# Side-chain replacements in a minibinder against a Pseudomonadota toxin

The target is a toxin from Pseudomonadota, or possibly one domain of it.

Target sequence: MGEFHLTPAALHDLENIWHYTAQQWGVAQAERYLEALNASFEDLAHAPLLAPACDDIRPGYRRHVVERHAVYYRVEVVTVIVVRVLHERMDTPRHL

Starting binder sequence: NDEDDEEDEEELRRLLRLFRRIVREARRFRRKHPDSPYHSFMREYEIFALSPIRKGDPNAARFFVKIFAKEVRAAKREQ

The two are predicted to dock like this:
């Protein structure tokens, strides 16, 4: 029963990741990378509590690392809401 | 070269037809469910899916059109 939704901010994050990855390593790599991110969203939708809570960063959020990015999401009943997808070294409190 | 360009153009035409169908379904959903929280999500997904189609980028377009279609399907299931 797993569903996920991407907020507008998360969509913007994905667009930025696409362009950067395609510019640096080409379109084929950008496709593979974003499909890996999408697969992680599917995984989280099937097991929403898999990733640890990150209440010290933002109450109610969970953080799951995929490759070089952290997926920040919250769970509404059984639906995963992907709020941001940020580079893992980014200053997270400022960008949430 | 010419074959690759023709394949990209055909794929973009296909993605545009799919996009238009999804837009119609999203607008129908918004009319039927005026208080739904999914209205803003659907509008943003539409914007992100159209941009790469207009830019002639079939690979990005394919990814974002898929995400748009998924959101509309999920909203119709009445989560």
């Amino acid at each position: 029963m797993g569903e996920f939704h991407l907020t507008p901010a998360a969509l913007h994050d994905l667009e930025n990741i696409w362009h950067y990855t395609a510019q640096q390593w080409g379109v084929a790599q950008a496709e593979r990378y974003l499909e890996a991110l999408n697969a992680s969203f599917e995984d989280l939708a099937h097991a929403p509590l898999l990733a640890p809570a990150c209440d010290d960063i933002r109450p109610g959020y969970r953080r799951h690392v995929v490759e070089r990015h952290a997926v920040y999401y919250r769970v509404e009943v059984v639906t995963v809401i992907v709020v941001r997808v940020l580079h893992e070294r980014m200053d997270t409190p400022r960008h949430l | 070269n010419d074959e690759d360009d023709e394949e990209d153009e055909e794929e973009l035409r296909r993605l545009l037809r799919l996009f238009r169908r999804i837009v119609r379904e999203a607008r129908r959903f918004r009319r039927k469910h005026p208080d739904s929280p999914y209205h803003s999500f659907m509008r943003e997904y539409e914007i992100f899916a159209l941009s790469p189609i207009r830019k002639g980028d079939p690979n990005a377009a394919r990814f974002f059109v898929k995400i748009f279609a998924k959101e509309v399907r999920a909203a119709k299931r009445e989560q």

All structures and binding effects described here come from computation, not from measurement.

## 1. Y38L+Y45V

Q: Does Y38L+Y45V improve binding to the target?

A: No, predicted binding is worse than for the starting design, which serves as the baseline until a variant beats it. In binder helix 2, Y38 rests against target H5, while Y45 contacts target L6 and L11 and hydrogen-bonds to the L6 backbone. The variant has no reliable bound structure. Valine lacks tyrosine's reach and hydroxyl, a plausible cost, though either replacement could be responsible.

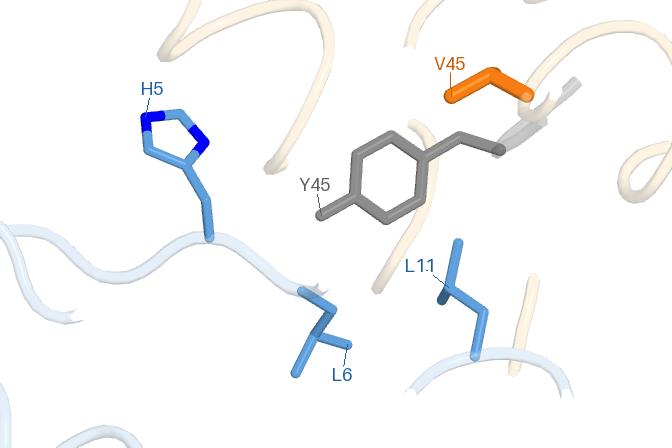
Y45V near target H5, L6 and L11, with the old side chain gray, the new one orange and target residues blue. These views use one predicted model apiece and draw its polar contacts as dashes; the description keeps to bonds found in a majority of the models.

## 2. E44K+E71A

Q: Does E44K+E71A reduce the binder's affinity for the target?

A: Yes, it reduces the computed affinity. Binder E44, in helix 2, lies against target P8, and binder E71, in helix 3, hydrogen-bonds to target H5. Lysine reverses the charge at 44, and an alanine side chain cannot hydrogen-bond. Either may matter, but the variant's placement is too uncertain to tell.

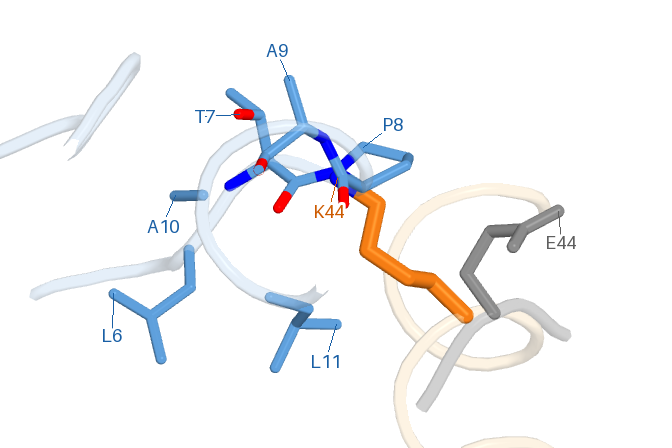
E44K, overlaid on the baseline's pose, near target L6, P8 and L11.

## 3. E44V+K55N

Q: Does the E44V+K55N variant bind more tightly than the baseline?

A: No, it is predicted to bind less tightly, with no clear binding position. Both sites are in binder helix 2, where E44 meets target P8 and K55 only grazes target H19. Those contacts do little to explain the loss, although valine and asparagine both suit helices less well than the residues they replace.

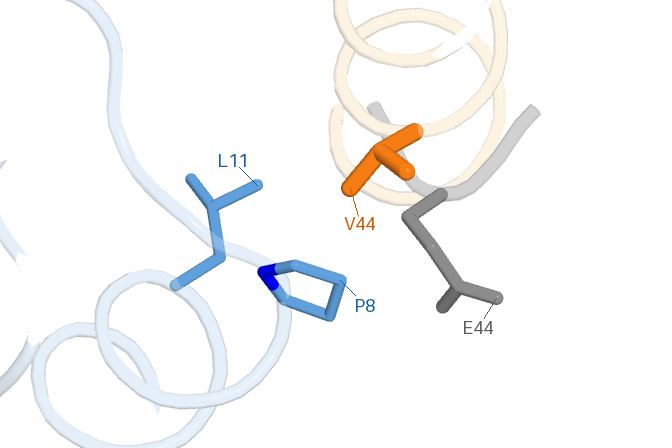
E44V beside target P8 and L11.

## 4. Y45F+K70S

Q: Is Y45F+K70S a gain, a loss or neutral for binding?

A: A predicted loss. Binder Y45 and K70, the latter in helix 3, hydrogen-bond to the backbone of a target strand, at L6 and F4 respectively. Phenylalanine keeps the ring without the hydroxyl, and serine is much shorter than lysine. The hold on that strand may suffer, though the new contacts cannot be established.

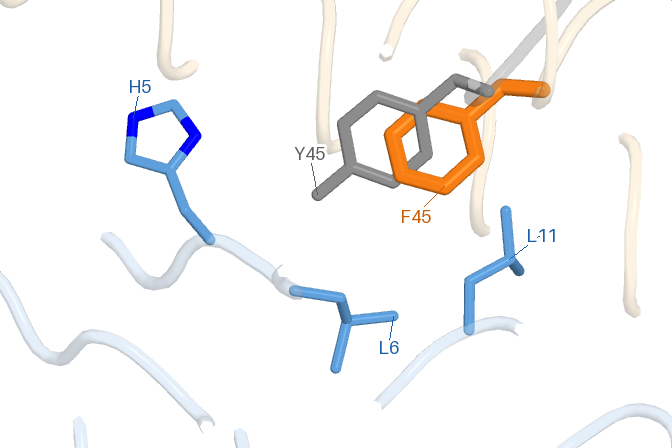
Y45F beside target H5, L6 and L11.

## 5. F41Y

Q: Does F41Y improve binding to the target?

A: Yes, modelled binding improves, and this variant becomes the baseline. The ring at binder position 41, in helix 2, shifts its contact from target P8 to H5. Elsewhere, binder A74 now meets target E3, while binder I67 and E71 stop packing against target L6 and H5, respectively. The added hydroxyl is the only chemical difference, and it may make the ring a better neighbor for the polar histidine.

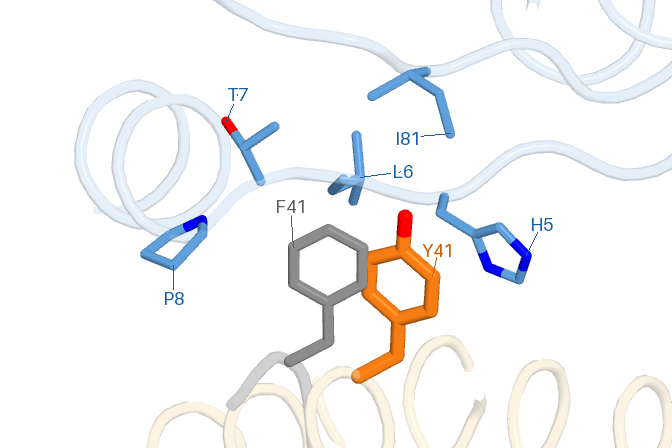
F41Y among target H5, P8 and I81.

## 6. F64W

Q: Does F64W reduce the binder's affinity?

A: Yes, predicted affinity falls sharply. Binder F64, in helix 3, nestles against L11, L14 and E15 on a target helix. With tryptophan there, no dependable complex emerges. The larger ring system probably overfills a space that suits phenylalanine.

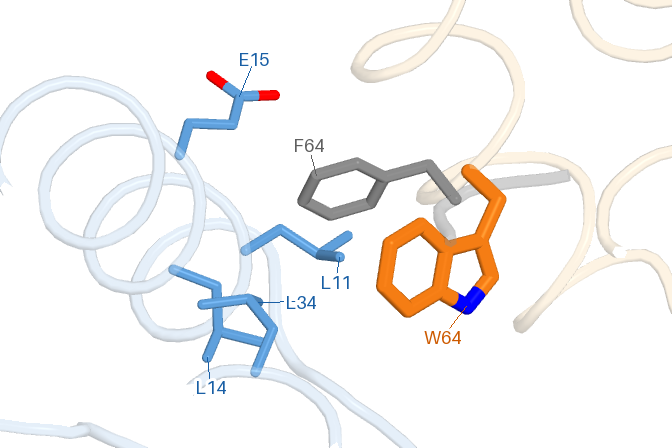
F64W among target L11, L14, E15 and L34.

## 7. E44L+F63Q

Q: Does the E44L+F63Q variant bind more tightly than the baseline?

A: No, weaker binding is expected. Binder E44 contacts target P8, and F63, in binder helix 3, lies across target L34 and N38. Trading that ring for polar glutamine may sacrifice hydrophobic packing, but the new arrangement is unresolved and E44L could also contribute.

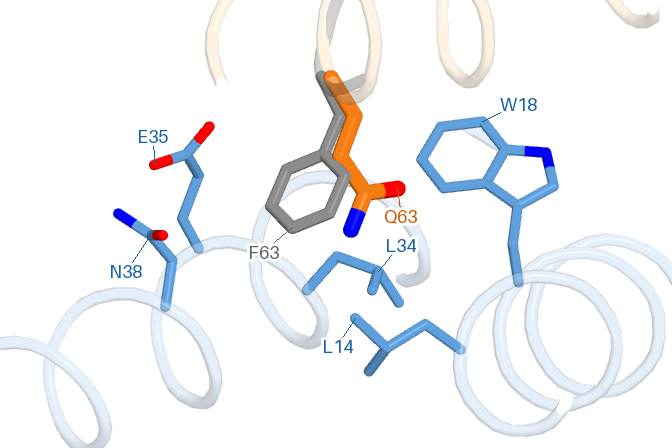
F63Q, overlaid on the baseline's pose, near target L34, E35 and N38.

## 8. K66R+K70V

Q: Is K66R+K70V a gain, a loss or neutral?

A: A large computed loss. In helix 3, binder K66 forms a salt bridge with target E35, while K70 now only brushes target F4 and E42. Arginine keeps its site positive but changes the geometry, and valine removes a charge and favors helices less. With no trustworthy structure for the variant, the size of the loss remains unexplained.

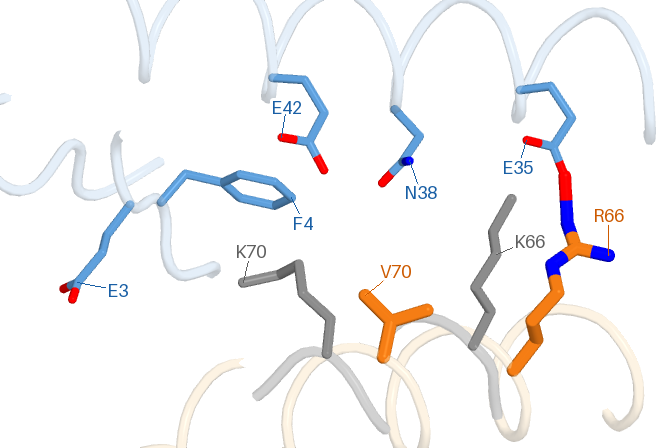
K66R+K70V near target F4, E35 and E42.

## 9. A60V+F64W

Q: Does A60V+F64W improve binding?

A: No, it makes predicted binding much worse and leaves the binder's position uncertain. In the baseline, binder A60 of helix 3 sits against target W18, a turn away from binder F64 and its target partners L11, L14 and E15. Tryptophan alone is already very costly, so valine offers no evident rescue, and its own effect is unknown.

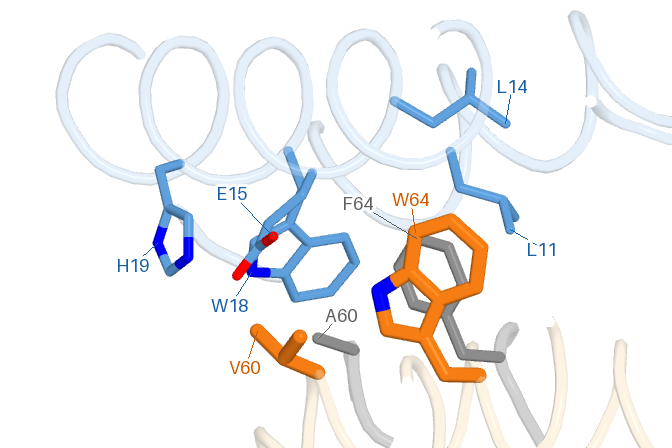
A60V+F64W near target L11, L14, E15 and W18.

## 10. Y41K+K66E

Q: Does Y41K+K66E reduce affinity for the target?

A: Yes, modelled affinity drops steeply. The binder gives up the ring that meets target H5, and its salt-bridge partner for target E35 becomes negative. Lost packing and charge repulsion are both reasonable explanations, though there is no convincing complex in which to check them.

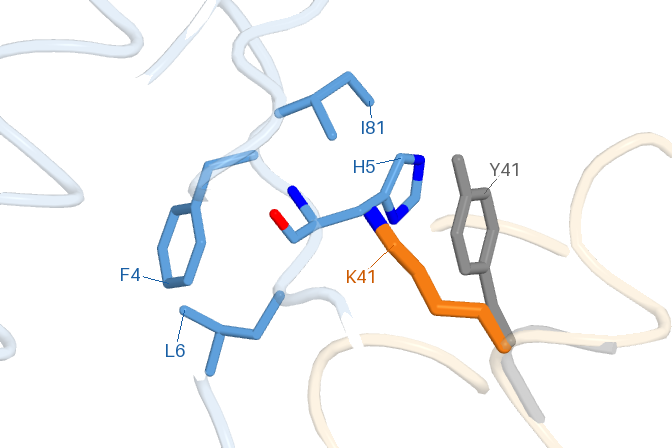
Y41K, overlaid on the baseline's pose, near target F4, H5, L6 and I81.

## 11. F48L+R62I

Q: Does the F48L+R62I variant bind more tightly than the baseline?

A: No, less tightly, according to the prediction. F48, in binder helix 2, spans target L11, H12 and E15, while R62, in binder helix 3, pairs with target E31. Leucine offers less surface and isoleucine cannot form a salt bridge. Either could weaken the interface, whose new geometry is unclear.

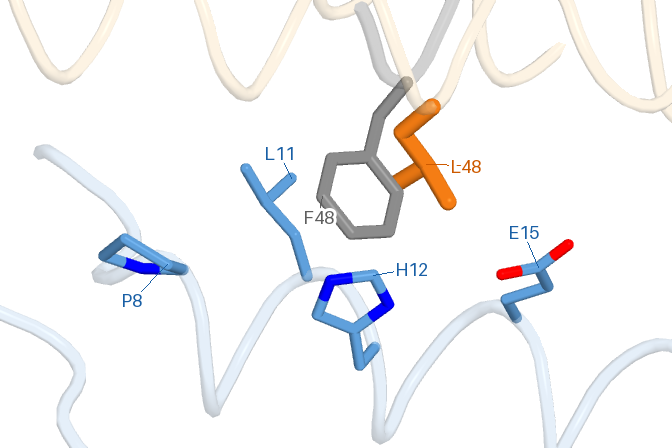
F48L beside target L11, H12 and E15.

## 12. Y41E+F64G

Q: Does Y41E+F64G count as a gain, a loss or neutral?

A: A large predicted loss, with no well-defined bound arrangement. The binder loses its ring against target H5 and its ring against target L11, L14 and E15. Glycine probably leaves a cavity and loosens helix 3, but its effect cannot be separated from that of the glutamate.

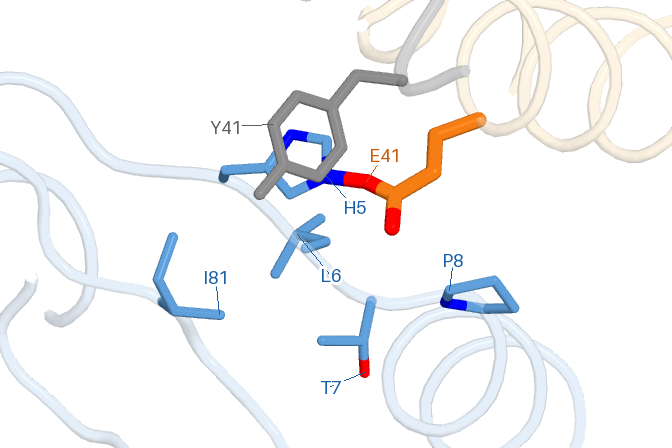
Y41E among target H5, P8 and I81.

## 13. E44D+A74L

Q: Does E44D+A74L improve binding to the target?

A: Yes, computed binding improves greatly, and both replacements enter the baseline. Binder D44 keeps the contact with target P8, and L74, late in binder helix 3, keeps the one with target E3. Binder Y38 and S51 gain hydrogen bonds to target E3 and E15, respectively, and binder E71 packs against target H5 again. Binder R77 loses its salt bridge to target E3.

Leucine may cover more of the target strand, and the shorter aspartate may let helix 2 settle closer. Neither is tested alone, so the credit belongs to the pair.

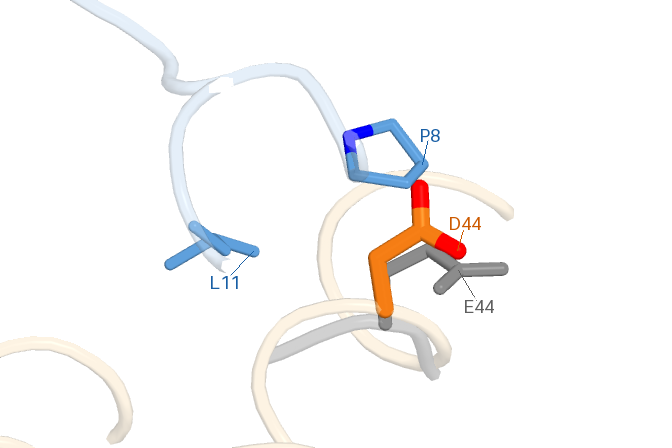
E44D beside target P8 and L11.

## 14. D5E+K70R

Q: Does D5E+K70R reduce the binder's affinity?

A: No, predicted affinity stays about the same, and the baseline is retained. Binder position 5, in helix 1, has no lasting target contact with either residue. Binder R70 still lies against target F4 and adds a salt bridge to target E42, while binder S51 loses its hydrogen bond to target E15. An added charge pair does not guarantee a net gain.

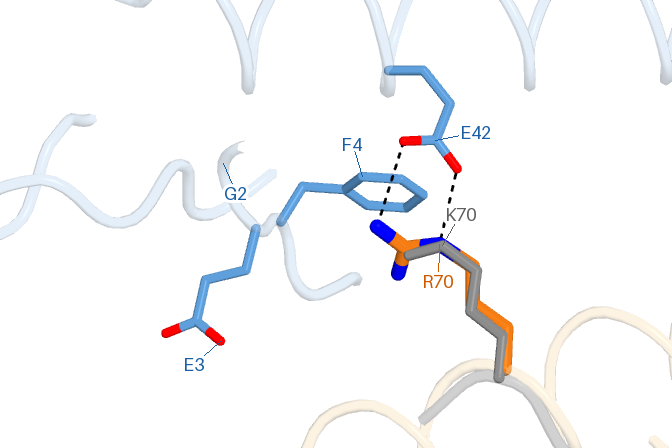
K70R near target F4 and E42.

## 15. F48Y+E78D

Q: Does the F48Y+E78D variant bind more tightly than the baseline?

A: Yes, it is predicted to bind more tightly, and both replacements carry forward. Binder Y48 covers target L11, H12 and E15 as phenylalanine does, and D78, at the end of binder helix 3, still puts a negative charge near target E3. Binder K55 gains a salt bridge to target E15, and binder F64 reaches target L34. Tyrosine may suit its partly polar patch, or the shorter acid may ease repulsion.

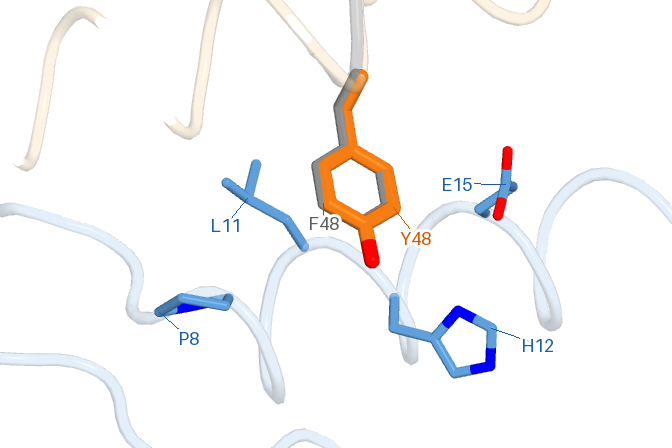
F48Y beside target L11, H12 and E15.

## 16. D57L+A60L

Q: Is D57L+A60L a gain, a loss or neutral?

A: Roughly neutral in the prediction, so the baseline stands. Binder D57, in the loop before helix 3, hydrogen-bonds to target W18. In the variant, both leucines pack against that ring. Binder N59 leaves target W18 to hydrogen-bond with target E31, and binder F63 reaches target L14, but binder S51 and K55 lose their links to target E15. These changes may cancel out.

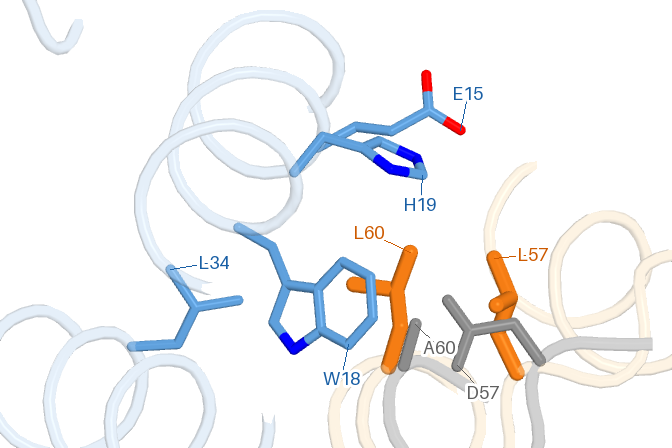
D57L+A60L near target E15, W18 and H19.

## 17. Y48M+A60L

Q: Does Y48M+A60L improve binding?

A: No, it makes modelled binding worse. Binder M48 still meets target L11, H12 and E15, and binder L60 still meets target W18. However, binder S51 loses its bond to target E15, and binder F64 trades target L14 and L34 for L11. Since A60L is tolerated alongside D57L, the likelier cause is exchanging a flat, rigid ring for flexible methionine.

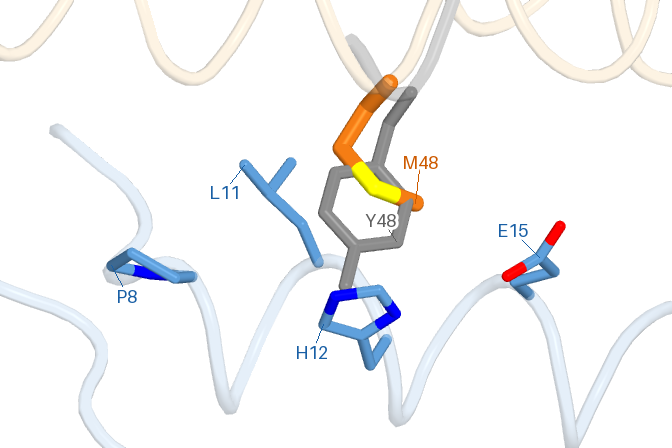
Y48M beside target L11, H12 and E15.

## 18. Y38H+Y48F

Q: Does Y38H+Y48F reduce affinity for the target?

A: Yes, it greatly reduces predicted affinity. Binder H38 only skims target E3 and H5, losing tyrosine's hydrogen bond and close packing. Binder F48 keeps the same neighbors as Y48, but binder S51 and K55 let go of target E15. Binder F64 also shifts from target L34 to L11, and binder I67 regains target L6. The links to target E15 vanish in neutral variant 16 too, which hints that position 38 matters here, without isolating it.

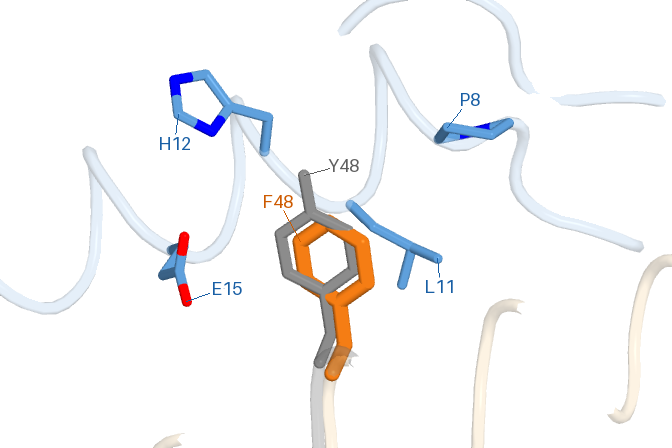
Y48F beside target L11, H12 and E15.

## 19. N59Q+A60L

Q: Does the N59Q+A60L variant bind more tightly than the baseline?

A: No, it is expected to bind about as tightly, and it is not adopted. Early in helix 3, binder Q59 keeps target W18 and V27 as neighbors and extends to target E31, while binder L60 stays on W18. Binder I67 gains target L6, and binder F64 swaps target L14 for L11. Binder S51 and K55 lose their bonds to target E15, perhaps offsetting the added packing.

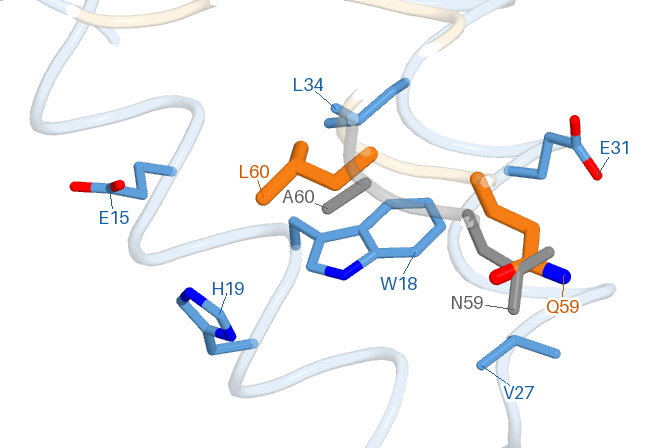
N59Q+A60L near target W18, V27 and E31.

## The resulting design

The best design is variant 15, which carries F41Y+E44D+F48Y+A74L+E78D relative to the start. It is predicted to bind far better than the starting design, and its interface is modelled with confidence.

Final binder sequence: NDEDDEEDEEELRRLLRLFRRIVREARRFRRKHPDSPYHSYMRDYEIYALSPIRKGDPNAARFFVKIFAKEVRLAKRDQ

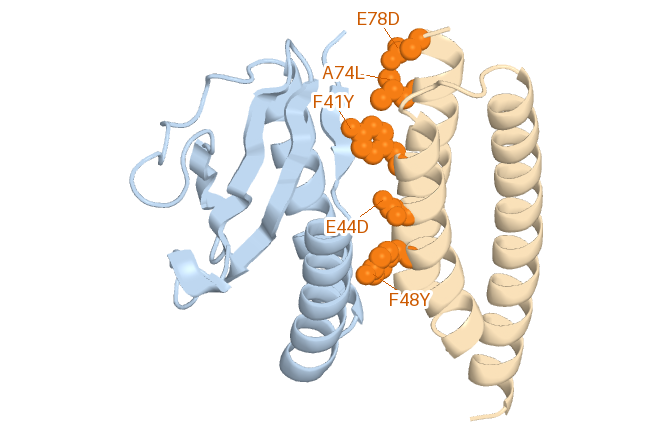
The whole final complex, with the target pale blue, the binder pale orange and side chains that differ from the start as orange spheres.

## What this target wants from a binder

Along the target strand from E3 to L6, the predictions favor tyrosines at binder positions 38, 41 and 45, whose rings supply packing and, at 38 and 45, hydrogen bonds. Binder E71 supports them by bonding to target H5. A short acid at 44, against target P8, and leucine at 74, against target E3, are favored as a pair.

Against the target helices, the predictions favor rings at binder positions 48, 63 and 64: tyrosine at the partly polar site 48, and phenylalanine at the others. Positive binder residues at 55, 62, 66 and 70 complement target E15, E31, E35 and E42, respectively. Binder positions 57, 59 and 60, around target W18, can accept larger side chains, though without a computed benefit.

The clearest thing to avoid is tryptophan at binder position 64. With less certainty, since the evidence comes from paired replacements, the predictions also disfavor removing or shrinking the interface rings, stripping the hydrogen-bonding groups at 45 and 71, and removing or reversing the positive charges that face the target's glutamates.